# Mutating a minibinder against a clostridial aminopeptidase

The target was an aminopeptidase from Clostridia.

Target sequence: MSDVRLDKLADILVNYSAQVKAGDFVYIECSEAALPWMKAVAREAVKAGGHVEYHLTSADVEETLIKYASEEQLKEERFMKKNVLERADVWISAWGGRNTRTLSNIPGDKLKANVQGASSWRKVPIIEKIRARDSHLRAISCRFF

Starting binder: MYISVRVPIDDDDDYIVIRIYVNENGRVYIEEDFDLNAILYAKDLPKMMKELQDLAEEYAEKVKEADEDELEDLIEELYEAVEEVLEKYR

Co-folded model of the target and the binder:
């Protein structure tokens, strides 16, 4: 199921853009629609010596969670995302760029709360400062049609 | 501290975005966001992507050492540097 163009792109993303090195922790994230892309990127990352973890997202599930959750639930720290990105040396993701999410009927306060919770990985509590990594997180985010 | 540049790739609505964040612990996050089809014009795509990443890493170090009043100059410098790389490989 691999596409030669996807194989070449994965090589570029892993070896030239992200420059994955042996021992790097590589987090790969995309929706189900980009699964062939994820497979190619994961293959290249593993071949480069990376330790790969991945996550598939679902816009439908996310919309459901946002629609039915309270603001307090949406503000809650995303435990999995925070932990994986605190460890990760590389984050490679793909997303839909055509405004395909159906969030038009959701109150603005809930959307703001969701952004706060979803971006909690950018904050590090004081207790964790003594264990912070010195290396860069190299994040690559790709749009596809 | 945080800087972000959004640099057009062509006359259409295709852009590359580079964001650089430095958190309270000094950990640096480099985020590159682009449309996959928009970068396929490059004569040597692997080399262009490597140069963009190397550039982002250079400016990440500058951001770590910068005062808040220096960030606007870094944004302008990074924007122009990215434009030069994109044009170099056109």

All structures here were modeled, and the binding outcomes are predictions drawn from them, not measurements.

## The pairing strand and its helical neighbors

Step 1 was Ile30→Ala, and with it the binder's predicted hold on the target loosened sharply. Ile30, in the binder's third strand, had packed against target His136 and made backbone hydrogen bonds with Leu137 and Ala139. The mutant could not be placed reliably. Alanine can make the same backbone bonds, so the loss of hydrophobic bulk and strand preference probably mattered.

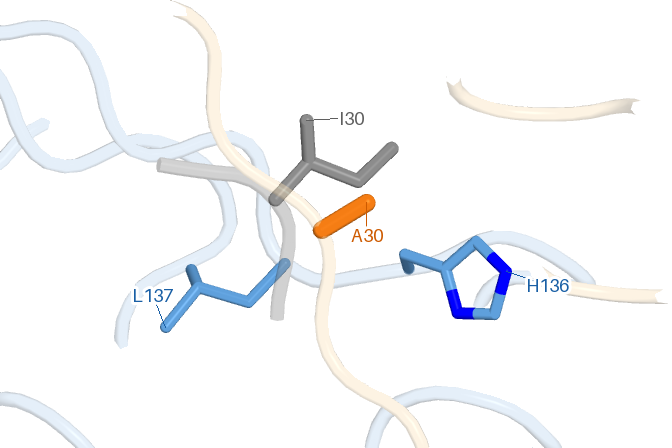
Ile30→Ala near target His136 and Leu137, with the old side chain gray, the new one orange and target residues blue. The close-ups each come from a single predicted structure, whose polar contacts are dashed; some don't hold up in repeat predictions, and the text doesn't count them.

Under step 2, Glu32→Tyr + Glu57→Gln, computed binding was far worse. Glu32 had paired with the backbone of target Ala139 and Ser141 and touched Ile140, while Glu57, on the binder's second helix, had hydrogen-bonded to target His136. No dependable complex emerged, and either mutation could have been responsible.

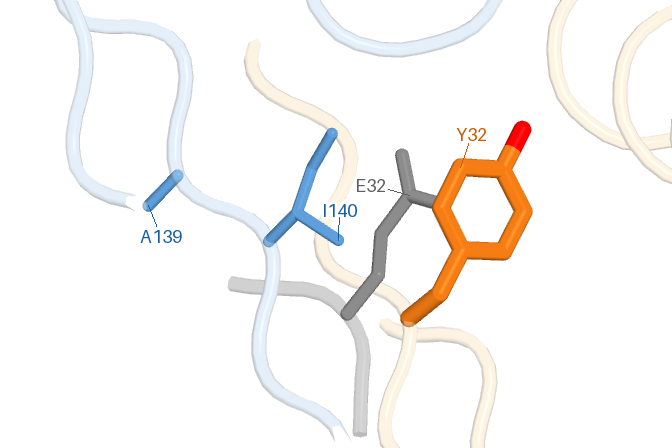
Glu32→Tyr beside target Ala139 and Ile140.

For step 3, Glu32→Lys + Met49→Asn, the model returned severely impaired binding. This reversed a charge on the strand and put a polar group where the binder's second helix had met hydrophobic target Ile12. The binding mode again became uncertain, and the starting design remained the incumbent.

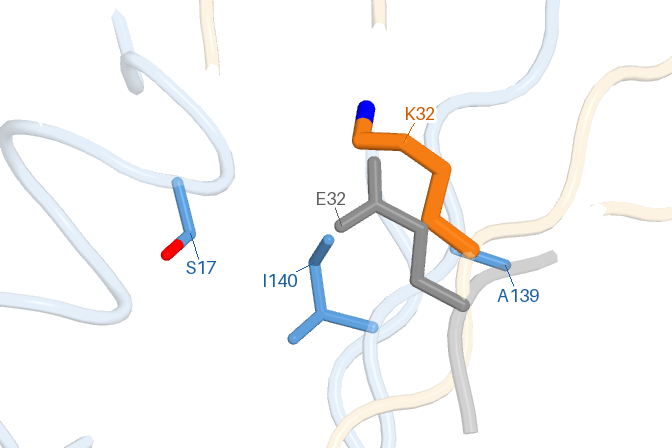
Glu32→Lys near target Ser17, Ala139 and Ile140.

Step 4, Leu36→Ala, was predicted to be beneficial and became the incumbent. At the start of the binder's first helix, alanine kept leucine's packing on target Leu9 and its backbone bond to Arg143, but lost the Cys142 contact. Those changes did not explain the gain.

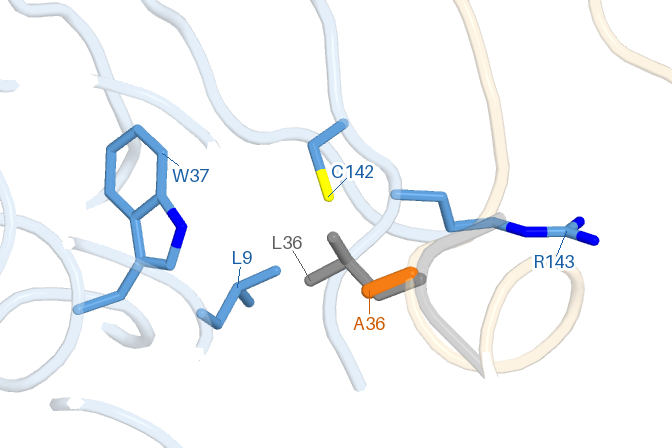
Leu36→Ala among target Leu9, Trp37, Cys142 and Arg143.

Step 5, Glu31→His + Asp33→Glu, was expected to improve binding, and both mutations were carried forward. Position 31 gave up a salt bridge to target Arg122, but histidine stayed against Ala139 and added packing and a hydrogen bond at Ser141. Glu33 still lay against target Trp95 and Ser141, without aspartate's hydrogen bond to Trp95. The new polar contact may have outweighed the losses, though neither mutation was tested alone.

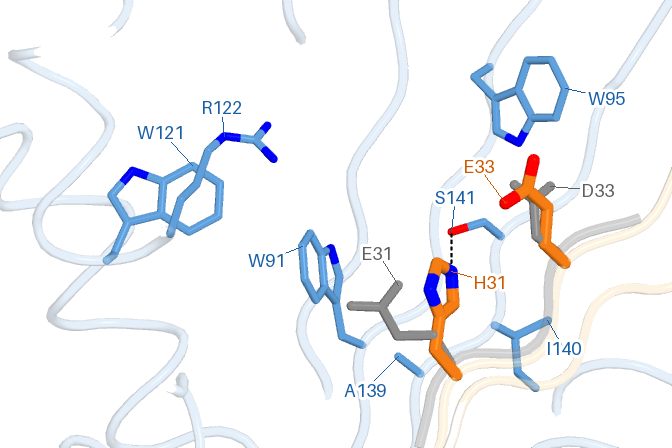
Glu31→His + Asp33→Glu near target Trp95, Arg122, Ala139 and Ser141.

Step 6, Arg6→Glu + Glu32→Gln + Gln53→His, was predicted to be about neutral relative to the incumbent and was not kept. Binder position 6 had no lasting target contact either way, and Gln32 reproduced glutamate's contacts. On the second helix, His53 traded packing on target Ser17 for a hydrogen bond to its backbone and packing on Gln19.

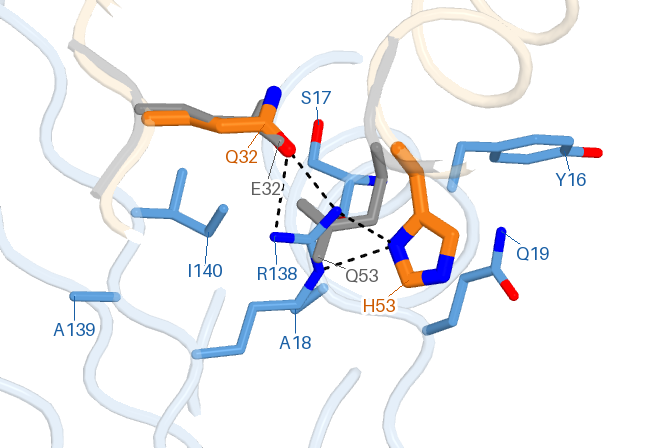
Glu32→Gln + Gln53→His near target Ser17, Gln19, Ala139 and Ile140.

## The helix face and the flanks of the strand

With step 7, Leu45→Trp, the modeled grip on the target slackened greatly. Both side chains rested on target Ile12 from the binder's second helix. The first helix gained contacts with target Arg5, Ile12 and Phe144, while binder Gln53 lost Ser17. The large indole may have shifted how the helices sat, so the added contacts brought no benefit.

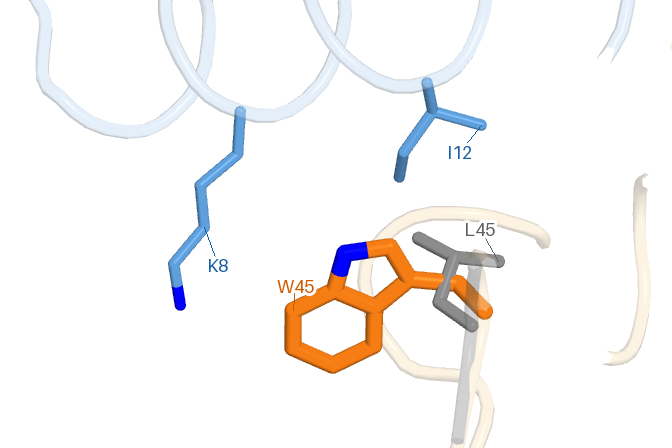
Leu45→Trp beside target Lys8 and Ile12.

Under step 8, Glu33→Arg, predicted binding was essentially unaffected, and Glu33 stayed. Arginine packed on target Trp95 and Ser141 just as glutamate had, suggesting that this strand position was fairly indifferent to the sign of its charge.

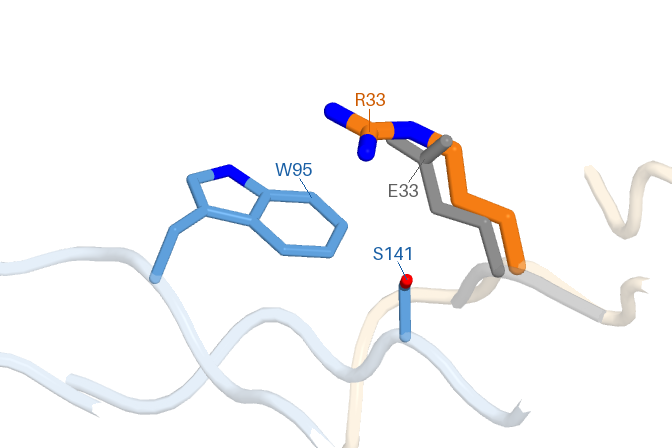
Glu33→Arg against target Trp95 and Ser141.

The model's verdict on step 9, Asp35→Met, was greatly impaired binding. Asp35, at the end of the binder strand, had formed a salt bridge with target Arg143. Methionine still touched that arginine but could not pair with its charge, and neighboring Ala36 exchanged target Leu9 for Phe144. Here the negative charge probably did matter.

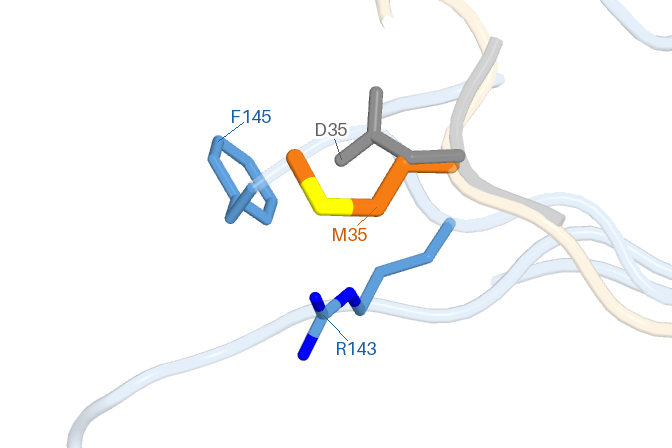
Asp35→Met near target Arg143 and Phe145.

For predicted binding, step 10, Tyr29→His + Leu78→Phe, was detrimental. Tyr29 had covered target Leu137 and Ala139, whereas histidine touched Leu137 and Pro125. A smaller, more polar ring may have suited this hydrophobic patch less well. Position 78, in the binder's third helix, made no consistent target contact, but an effect through the fold could not be excluded.

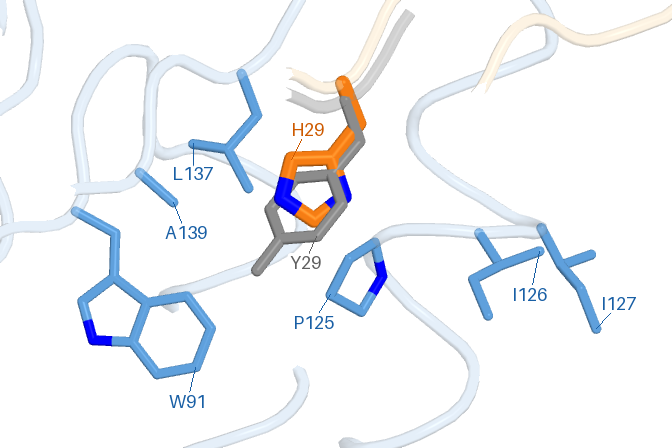
Tyr29→His near target Pro125, Leu137 and Ala139.

Step 11, Arg27→Gln + Val28→Met + Leu45→Tyr, was expected to weaken binding drastically. Arg27 had packed on target Ile127, Val28 had touched His136 and paired with the Leu137 backbone, and Leu45 had rested on Ile12. The variant had no trustworthy placement. A bulky ring at 45 echoed step 7, but the strand mutations were also suspects.

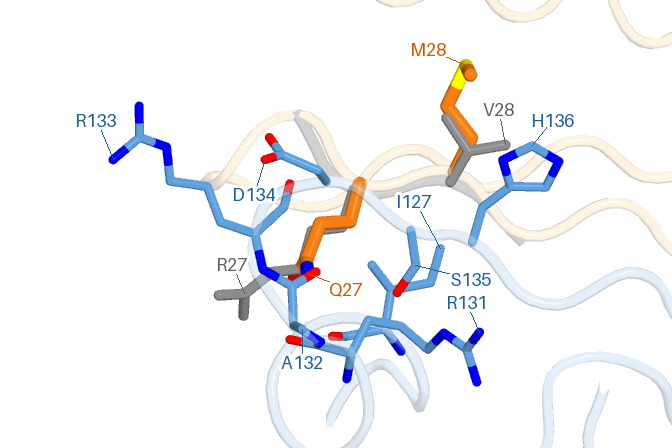
Arg27→Gln + Val28→Met laid onto the incumbent's pose, near target Ile127, Arg133 and His136.

Step 12, Leu45→Ala + Gln53→Glu, was likely very detrimental compared with the incumbent. It shortened the side chain facing target Ile12 and put a charge beside target Ser17. The model could not dock it convincingly, leaving the two effects unresolved.

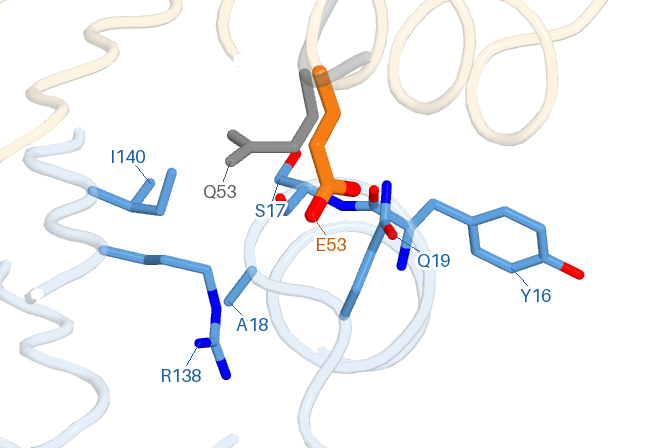
Gln53→Glu laid onto the incumbent's pose, near target Ser17, Gln19 and Arg138.

## Where the target's helix meets its strand

Given step 13, Glu32→Gln + Phe34→Tyr, the predicted hold loosened. Gln32 again preserved glutamate's contacts. Phe34 had reached from the binder strand to target Leu13, Ile140 and Cys142. Tyrosine lost Leu13, and binder Glu57 lost its bond to target His136. Since Gln32 had been tolerated in step 6, a hydroxyl in this hydrophobic site was the likelier problem.

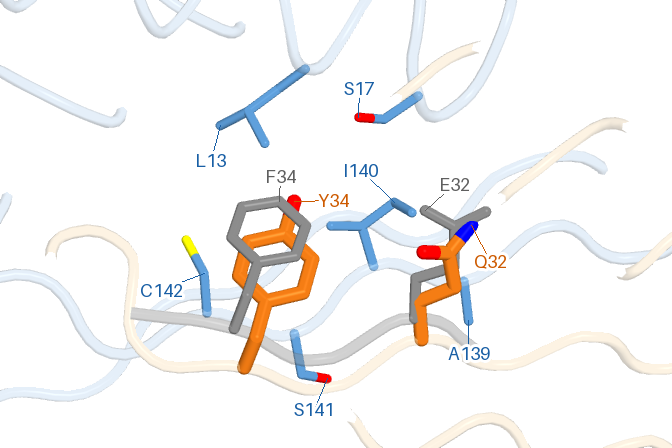
Glu32→Gln + Phe34→Tyr near target Leu13, Ile140 and Cys142.

Under step 14, Glu57→Asp, computed binding was much worse. One methylene shorter, the side chain exchanged its hydrogen bond to target His136 for a salt bridge to Arg138. Binder residues 31, 32 and 36 also lost packing, on target Ser141, Ile140 and Leu9 respectively. Reach apparently mattered, and charge alone was not enough.

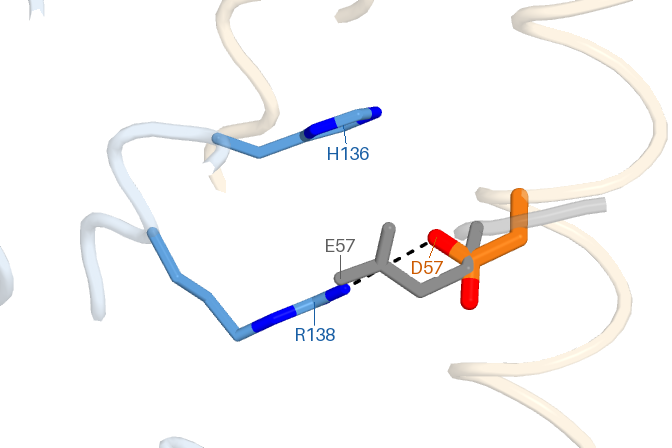
Glu57→Asp with target His136 and Arg138.

Modeling step 15, Phe34→Met + Glu57→Leu, gave heavily impaired binding. Met34 kept the backbone pairing and touched target Leu13, but lost Ile140 and Cys142. Leu57 lay against target His136 with no way to hydrogen-bond. Either loss could have contributed.

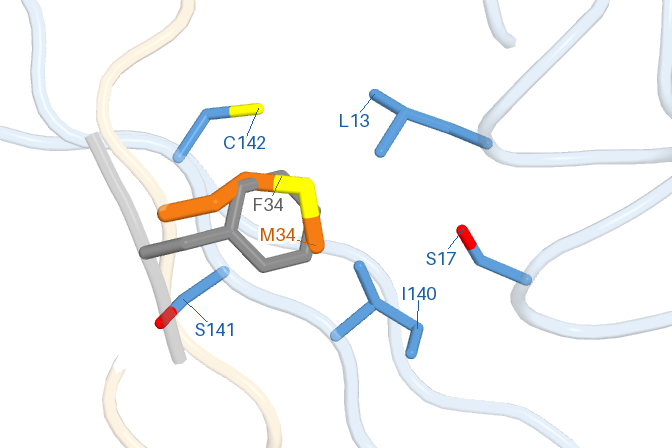
Phe34→Met among target Leu13, Ile140 and Cys142.

## The helices and the end of the strand

Step 16, Glu32→Gln + Leu45→Pro + Gln53→His, was predicted to benefit binding and became the incumbent. Gln32 and His53 made the same contacts as in step 6. Pro45 kept leucine's contact with target Ile12, which binder Ile39 now touched too. A compact, rigid residue early in the second helix may have helped both helices settle there. The comparison with step 6 pointed toward proline, but that variant had also carried Arg6→Glu, so the credit stayed uncertain.

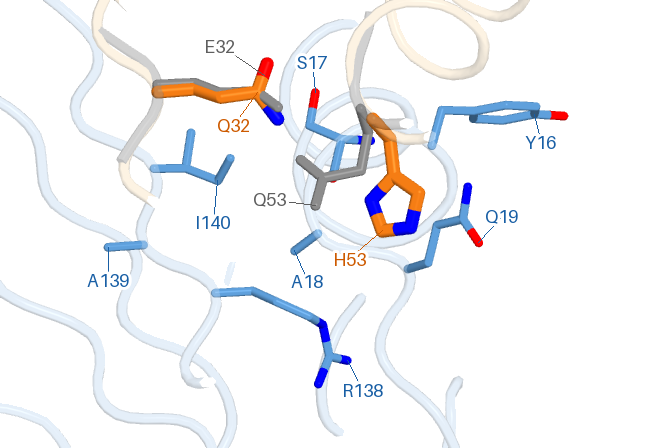
Glu32→Gln + Gln53→His beside target Ser17, Gln19, Ala139 and Ile140.

Step 17, Ala36→Lys + Met49→Gly, was expected to leave binding about as it was, and was not adopted. Lys36 kept alanine's contacts and added packing and a hydrogen bond to the backbone at target Phe144. Met49 had covered target Ile12, Tyr16 and Ser17, while glycine only grazed the latter two. A gain and a loss may have canceled.

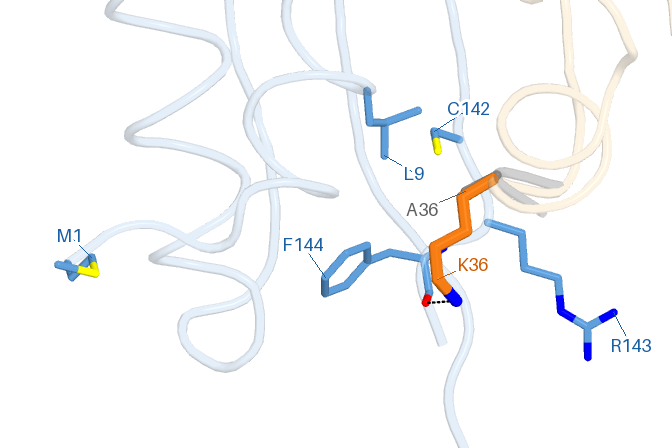
Ala36→Lys near target Leu9, Arg143 and Phe144.

Step 18, Asn25→Asp + Phe34→His + Ala36→Leu, was likely detrimental relative to the incumbent. In a binder loop, Asp25 lost asparagine's faint contacts with target Glu128, Ile130 and Ala132. His34 kept the backbone bonds but none of phenylalanine's packing, while Leu36 retained target Leu9 and added Phe144. The lost packing at 34 was a plausible cause, though reverting step 4 could also have hurt.

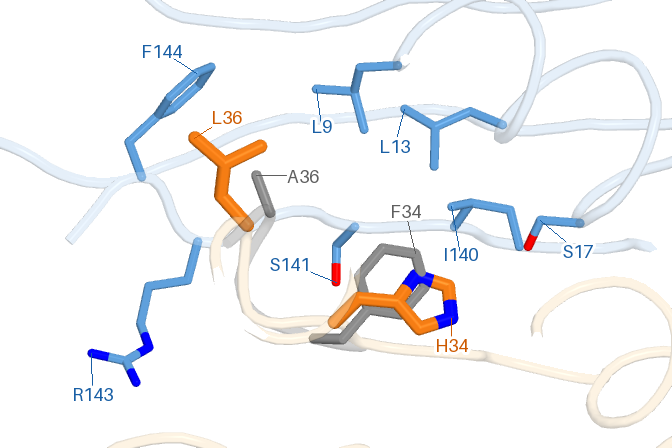
Phe34→His + Ala36→Leu near target Leu9, Leu13, Ile140 and Phe144.

## The whole interface

The best design came from step 16 and carried Glu31→His + Glu32→Gln + Asp33→Glu + Leu36→Ala + Leu45→Pro + Gln53→His. It was predicted to bind far better than the start, with a confidently modeled interface.

Final binder: MYISVRVPIDDDDDYIVIRIYVNENGRVYIHQEFDANAILYAKDPPKMMKELHDLAEEYAEKVKEADEDELEDLIEELYEAVEEVLEKYR

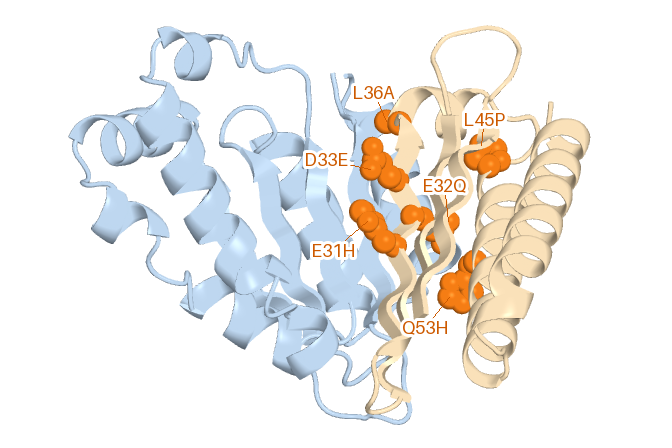
The whole final complex, with the target pale blue, the binder pale orange and the side chains that differ from the start as orange spheres.

The predictions favored a binder strand paired with target residues 137 to 143, with helices covering target Leu9, Ile12 and Tyr16. The clearest preferences on the binder were a bulky hydrophobe at 30, an acid at 35 facing target Arg143, and a glutamate at 57 long enough to reach target His136. Evidence from combined mutations also favored Phe34 against target Leu13, Ile140 and Cys142, along with Tyr29, His31, and Pro45 accompanied by Gln32 and His53. Alanine outperformed leucine at 36, though lysine was tolerated there alongside Gly49, and position 33 accepted either charge.

The predictions argued against trimming Ile30, neutralizing Asp35, shortening Glu57, putting a large aromatic at 45, or replacing Phe34 with a more polar or flexible side chain.